# Reading a minibinder's interface with tRNA-specific adenosine deaminase

The target is the CMP/dCMP-type deaminase domain of tRNA-specific adenosine deaminase from *Shigella flexneri*. Its binding site combines a β-strand, a neighboring helical surface and several charged loops.

Target sequence: FSHEYWMRHALTLAKRAWDEREVPVGAVLVHNNRVIGEGWNRPIGRHDPTAHAEIMALRQGGLVMQNYRLIDATLYVTLEPCVMCAGAMIHSRIGRVVFGARDAKTGAAGSL

Starting 89-residue minibinder: RYRLLRELVAPDRAVFLVEDDDGTKELYVVYDDGTNYIIRLLRPGGAEALFNRLAAEAPDGEVIDIDSEDPEELAARIQAAGRRIAAAR

Predicted structure:
């Protein structure tokens, strides 16, 4: 599976945030080619300033792996993470974060 | 908790030499792979030696000694590196 494959999944989650009138950010957490967490931005609808796509995906991944350390997992997120989410990623020891392509061809999934 | 030791600042990437609570040294690497922006945590044997080799291979790079245990500083510098790399494109 390519980064574009998983980023395309993250973009479908960003569309859910858009449809819910949230900033359109989606995130997918992958470990051993399996999705272990999904999230989309919904701080308004959840009344939760921390309900970013990345945080939701990381929380789900922690439950699936039964470990707050997400060793060898990859987080795909459709937009550059904020400082809060970057801090959460560091705490998780996540192996890789792939985020936000430039517009044009790399933003083909962002043609929304 | 990571202690941030050094940063390699290069036009197209950043490398952070960090030390985990058990004294193990690791690298955060921030770069553009041509399609996406990547933040990668590497746990190599000899992380400091690898950092030095990457710095030597980056003639336009600058090494900054930091030595900070502040988790907010590492997060802020990683995010700033991502913004800088994105802006250079």
């Amino acid at each position: 599976f390519s980064h574009e494959y998983w980023m395309r999944h993250a973009l479908t989650l960003a569309k859910r945030a858009w449809d819910e009138r949230e900033v359109p950010v989606g995130a997918v957490l992958v470990h051993n080619n399996r999705v272990i967490g999904e999230g989309w931005n919904r701080p308004i609808g959840r009344h939760d300033p921390t309900a970013h796509a990345e945080i939701m995906a990381l929380r789900q991944g922690g439950l699936v792996m039964q470990n707050y350390r997400l060793i060898d997992a990859t987080l795909y997120v459709t937009l550059e993470p904020c400082v809060m989410c970057a801090g959460a990623m560091i705490h998780s020891r996540i192996g890789r974060v792939v985020f936000g392509a430039r517009d044009a061809k790399t933003g083909a999934a962002g043609s929304l | 908790r990571y202690r941030l030791l050094r940063e390699l600042v290069a036009p197209d990437r950043a490398v952070f030499l960090v030390e985990d609570d058990d004294g193990t040294k690791e690298l955060y690497v921030v770069y553009d792979d041509g399609t996406n922006y990547i933040i990668r945590l590497l746990r190599p044997g000899g992380a400091e030696a690898l950092f030095n080799r990457l710095a030597a291979e980056a003639p336009d790079g600058e090494v900054i000694d930091i030595d900070s245990e502040d988790p907010e500083e590492l997060a802020a510098r990683i995010q700033a590196a991502g913004r800088r790399i994105a802006a250079a494109r």

The binder's fourth strand pairs with target residues G95 to F99, while its second helix rests against target V83, A86 and I90. All structures and binding outcomes here are computed, not measured. Each variant is built on the current lead and compared with it.

## Y2I

Does Y2I strengthen the binder's hold on the target? No, predicted binding gets weaker.

In the binder's N-terminal loop, Y2 lies against target I90 and R93. Isoleucine reaches only I90, and binder R43 loses its hydrogen bond to the R93 backbone. New contacts elsewhere apparently fail to compensate, so the starting design remains the lead.

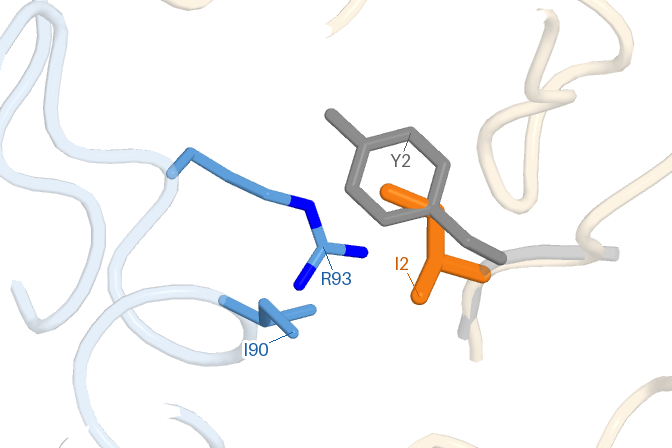
Y2I near target I90 and R93, with the old side chain gray, the new one orange and target residues blue. The close-ups each come from a single predicted structure, whose polar contacts are dashed; the description keeps to bonds found in a majority of the models.

## R40E

Is R40E beneficial, detrimental or neutral? Beneficial, by prediction.

On the binder's fourth strand, R40 places a positive charge beside target R96. Glutamate turns that likely repulsion into a salt bridge, which plausibly explains the gain. R40E is carried forward.

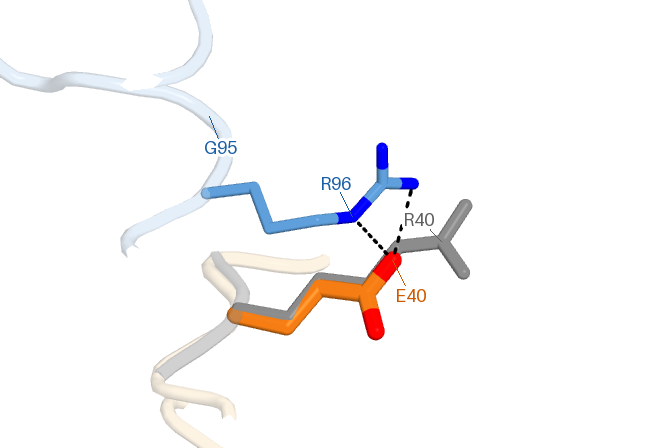
R40E beside target G95 and R96.

## I38V/G82A

Is I38V/G82A affinity-enhancing, affinity-reducing or neutral? It is modelled as slightly affinity-enhancing.

On the binder's fourth strand, valine keeps isoleucine's contact with target R96 but gives up V98. In the second helix, G82 only grazes target E80, whereas alanine, generally a better helix former, meets F99. Neither substitution is tested alone, so the credit cannot be assigned. Both join the lead.

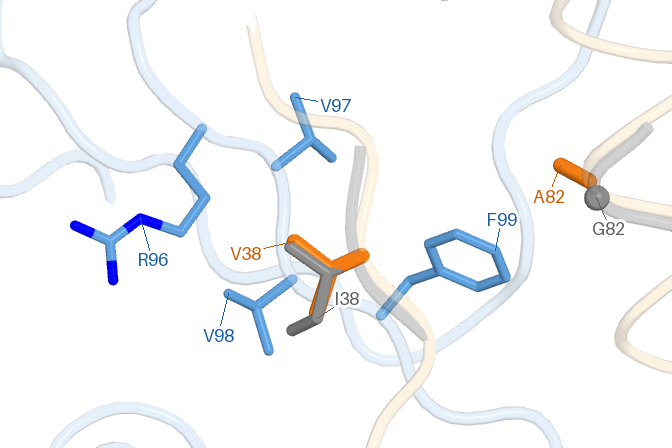
I38V/G82A with target R96, V97, V98 and F99.

## Y28L/Y37S

What does Y28L/Y37S do to affinity? It lowers predicted affinity sharply.

Binder position 28, on the third strand, still touches target I90. Position 37, on the fourth, keeps its backbone hydrogen bonding and packing with target F99. Although binder Q79 loses contact with target C82 and V83, the contacts hardly explain so large a drop, and either substitution could be responsible. Neither is kept.

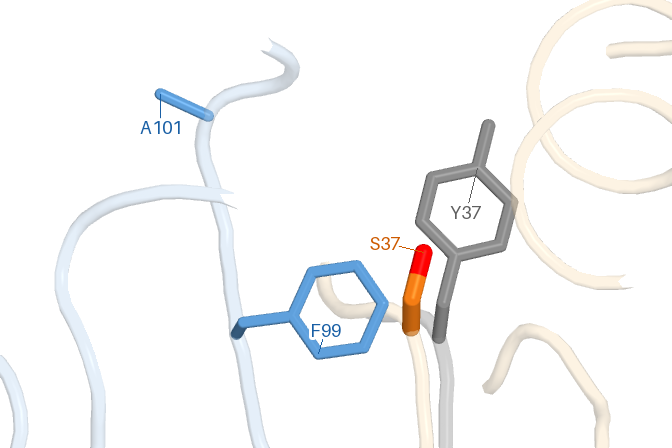
Y37S near target F99 and A101.

## R43E

How does R43E affect binding? Negatively, the prediction suggests.

R43, in the loop after the binder's fourth strand, leans on target I71. Glutamate finds no lasting contact, and its negative charge may be unwelcome near target D72. The lead keeps arginine.

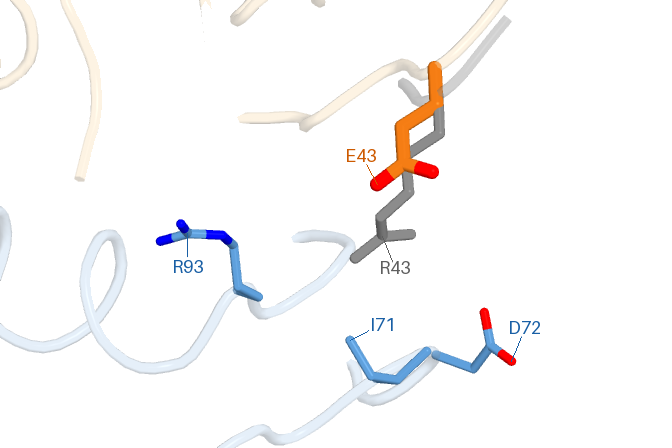
R43E with target I71, D72 and R93.

## V38P

Does V38P tighten the binder's grip? No, computed binding becomes far weaker.

Proline touches target R96 just as valine does, so the likelier problem is the backbone. Proline lacks an amide hydrogen and fits poorly within a sheet, and here it sits between binder residues 37 and 39, both hydrogen-bonded to the target strand. Valine stays.

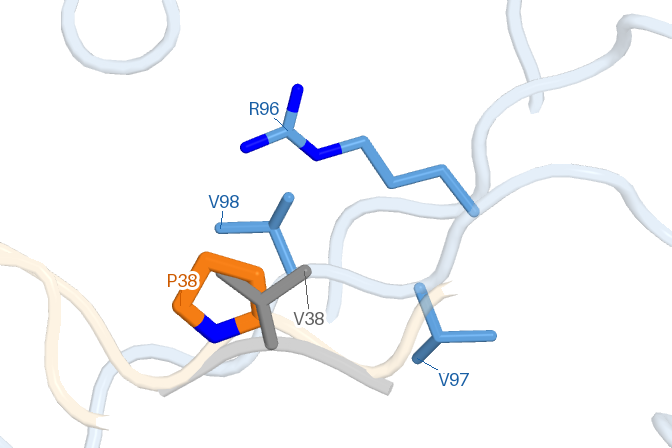
V38P alongside target R96, V97 and V98.

## Y37M

Does Y37M count as beneficial, detrimental or neutral? The prediction is beneficial.

Like tyrosine, methionine at this fourth-strand position pairs with the backbone of target F99 and packs against that residue. Its flexible, nonpolar side chain may fit there more comfortably, though no new contact explains the gain and some elsewhere disappear. Y37M joins R40E and I38V/G82A in the current lead.

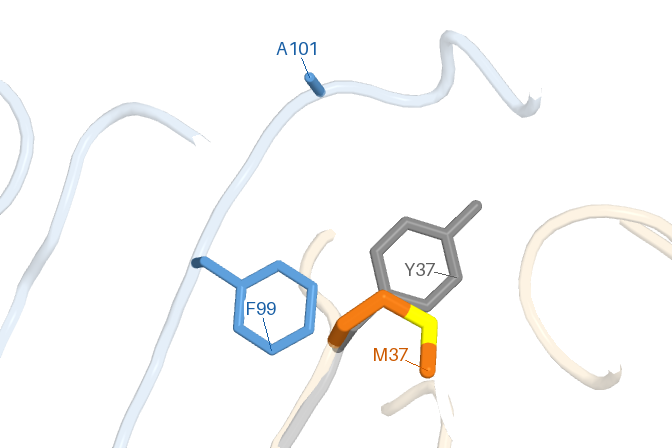
Y37M near target F99 and A101.

## R43K

Does R43K enhance affinity, reduce it or leave it alone? Modelled affinity is about the same.

Lysine only brushes target I71, which arginine contacts more fully. Set beside R43E, this suggests that positive charge matters more in this binder loop than close packing. The lead is unchanged.

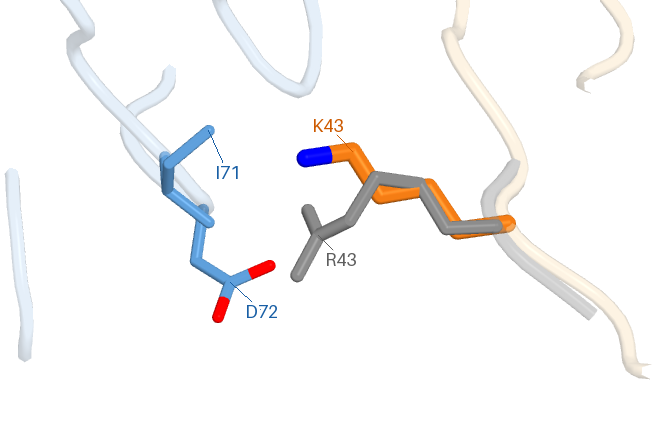
R43K beside target I71 and D72.

## A75L

What happens to affinity with A75L? Nothing meaningful; predicted affinity holds steady.

In the binder's second helix, alanine touches target A86, while leucine spreads across V83, A86, G87 and I90. However, binder L74, Q79 and R83 lose packing contacts along the same helix, perhaps cancelling the benefit. Alanine is retained.

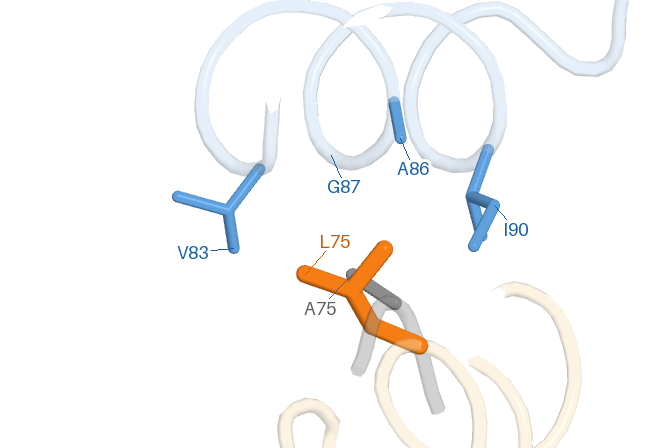
A75L against target V83, A86, G87 and I90.

## R43I

What is the impact of R43I on binding? It is expected to be negative.

Isoleucine gives up this loop's contact with target I71 and scarcely reaches R93. Binder D20 also loses its salt bridges to target R69 and R93, although binder E26 gains one to R93. With lysine tolerated and glutamate penalized, the result again points to a preference for a long, positive side chain. R43 stays.

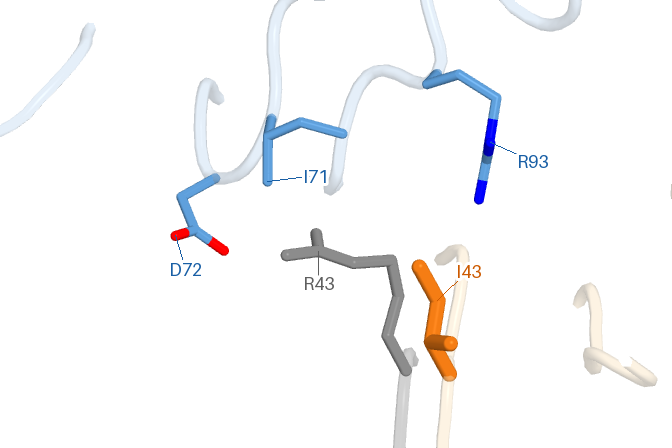
R43I with target I71, D72 and R93.

## R83N

Does R83N strengthen binding? No, predicted binding stays roughly where it was.

R83, in the binder's second helix, forms a salt bridge with target E80, which asparagine hardly reaches. Either that bridge contributes little, or new hydrogen bonds from binder Q79 and R89 offset its loss. The substitution is not adopted.

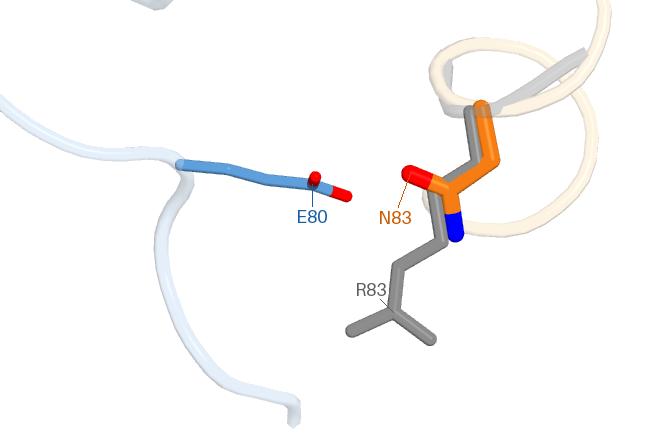
R83N near target E80.

## R1D

Is R1D helpful, harmful or neutral? It is computed to be neutral.

The binder's first residue only skims target R93 as arginine, and H91 and R93 as aspartate. Reversing the charge creates no salt bridge, perhaps because the chain end is too loosely engaged. The current lead stands.

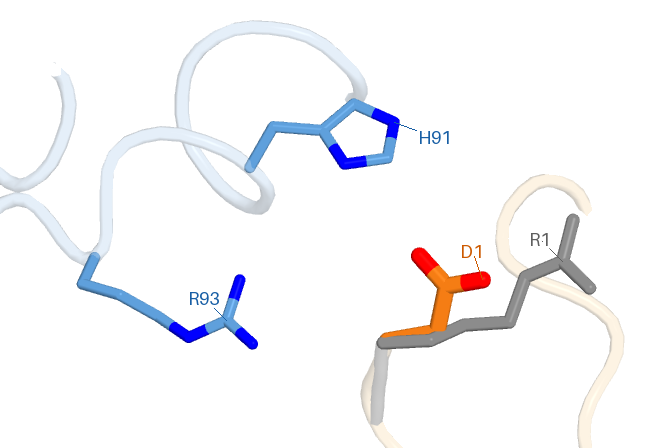
R1D near target H91 and R93.

## I39W

How should I39W be classed for affinity? As affinity-reducing, according to the prediction.

On the binder's fourth strand, I39 pairs with the backbone of target V97 and rests against F99. Tryptophan keeps these interactions and also reaches target A86 and M89. The added contacts do not explain the decline, though the bulky ring may strain the fit. Isoleucine stays.

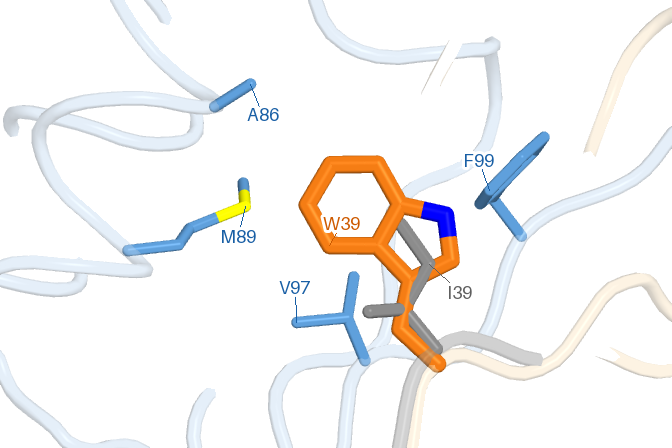
I39W among target A86, M89, V97 and F99.

## L41S/A75D

What does L41S/A75D do to the binder's affinity? Predicted affinity falls steeply.

On the fourth strand, serine preserves leucine's backbone pairing with target G95 but loses its packing against R93. In the second helix, aspartate touches target I90 instead of A86, bringing a charge onto a nonpolar surface. Binder D20 also loses its salt bridges to target R69 and R93. Either substitution could be costly, and the pair is dropped.

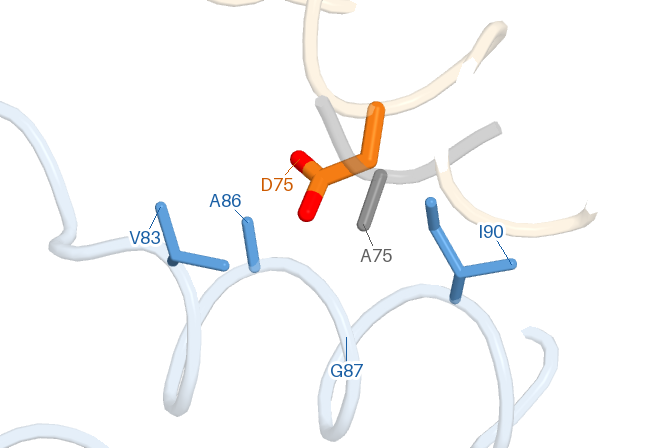
A75D facing target V83, A86, G87 and I90.

## R83K

How much does R83K affect binding? Negligibly, as modelled.

Lysine preserves both the packing and the salt bridge that arginine makes from the second helix to target E80, consistent with their similar length and shared charge. The lead keeps R83.

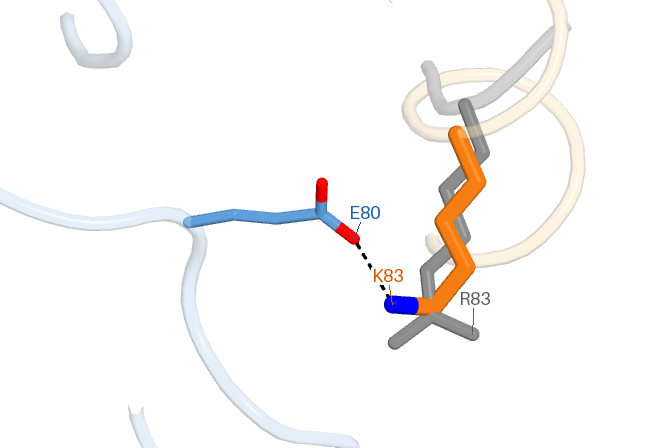
R83K beside target E80.

## I38V/R40E/G82A with Y37M

The best design overall carries these four substitutions and is predicted to bind far better than the start, with a confidently modelled interface.

Final sequence: RYRLLRELVAPDRAVFLVEDDDGTKELYVVYDDGTNMVIELLRPGGAEALFNRLAAEAPDGEVIDIDSEDPEELAARIQAAARRIAAAR

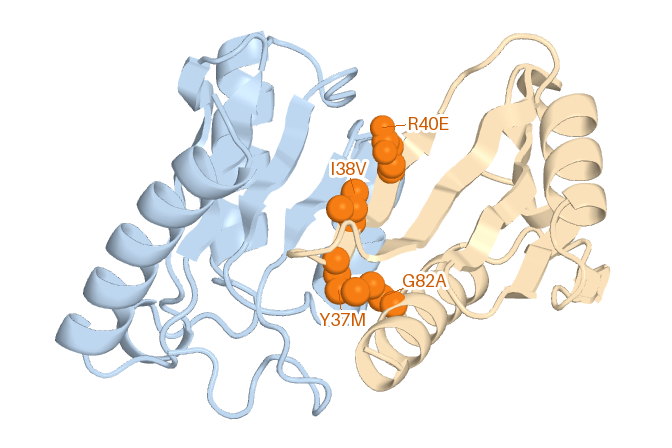
The final complex, with the target pale blue, the binder pale orange and side chains that differ from the start as orange spheres.

## What this target wants from a binder

The predictions favor an intact binder strand, with positions 37, 39 and 41 paired to the backbones of target F99, V97 and G95. They prefer methionine over tyrosine at 37, isoleucine over tryptophan at 39, and glutamate at 40, opposite target R96. Valine suits binder position 38, where proline should be avoided.

Around that strand, they favor tyrosine at binder position 2, spanning target I90 and R93, and arginine or lysine at binder position 43. Binder L74, A75 and I78 cover the target's nonpolar helical patch, where enlarging position 75 to leucine brings no predicted gain. Binder positions 1 and 83 tolerate the substitutions tried.

Y28L/Y37S and L41S/A75D are both strongly disfavored. Each combination trims large side chains and introduces small polar ones at the interface, which suggests keeping those packing surfaces intact.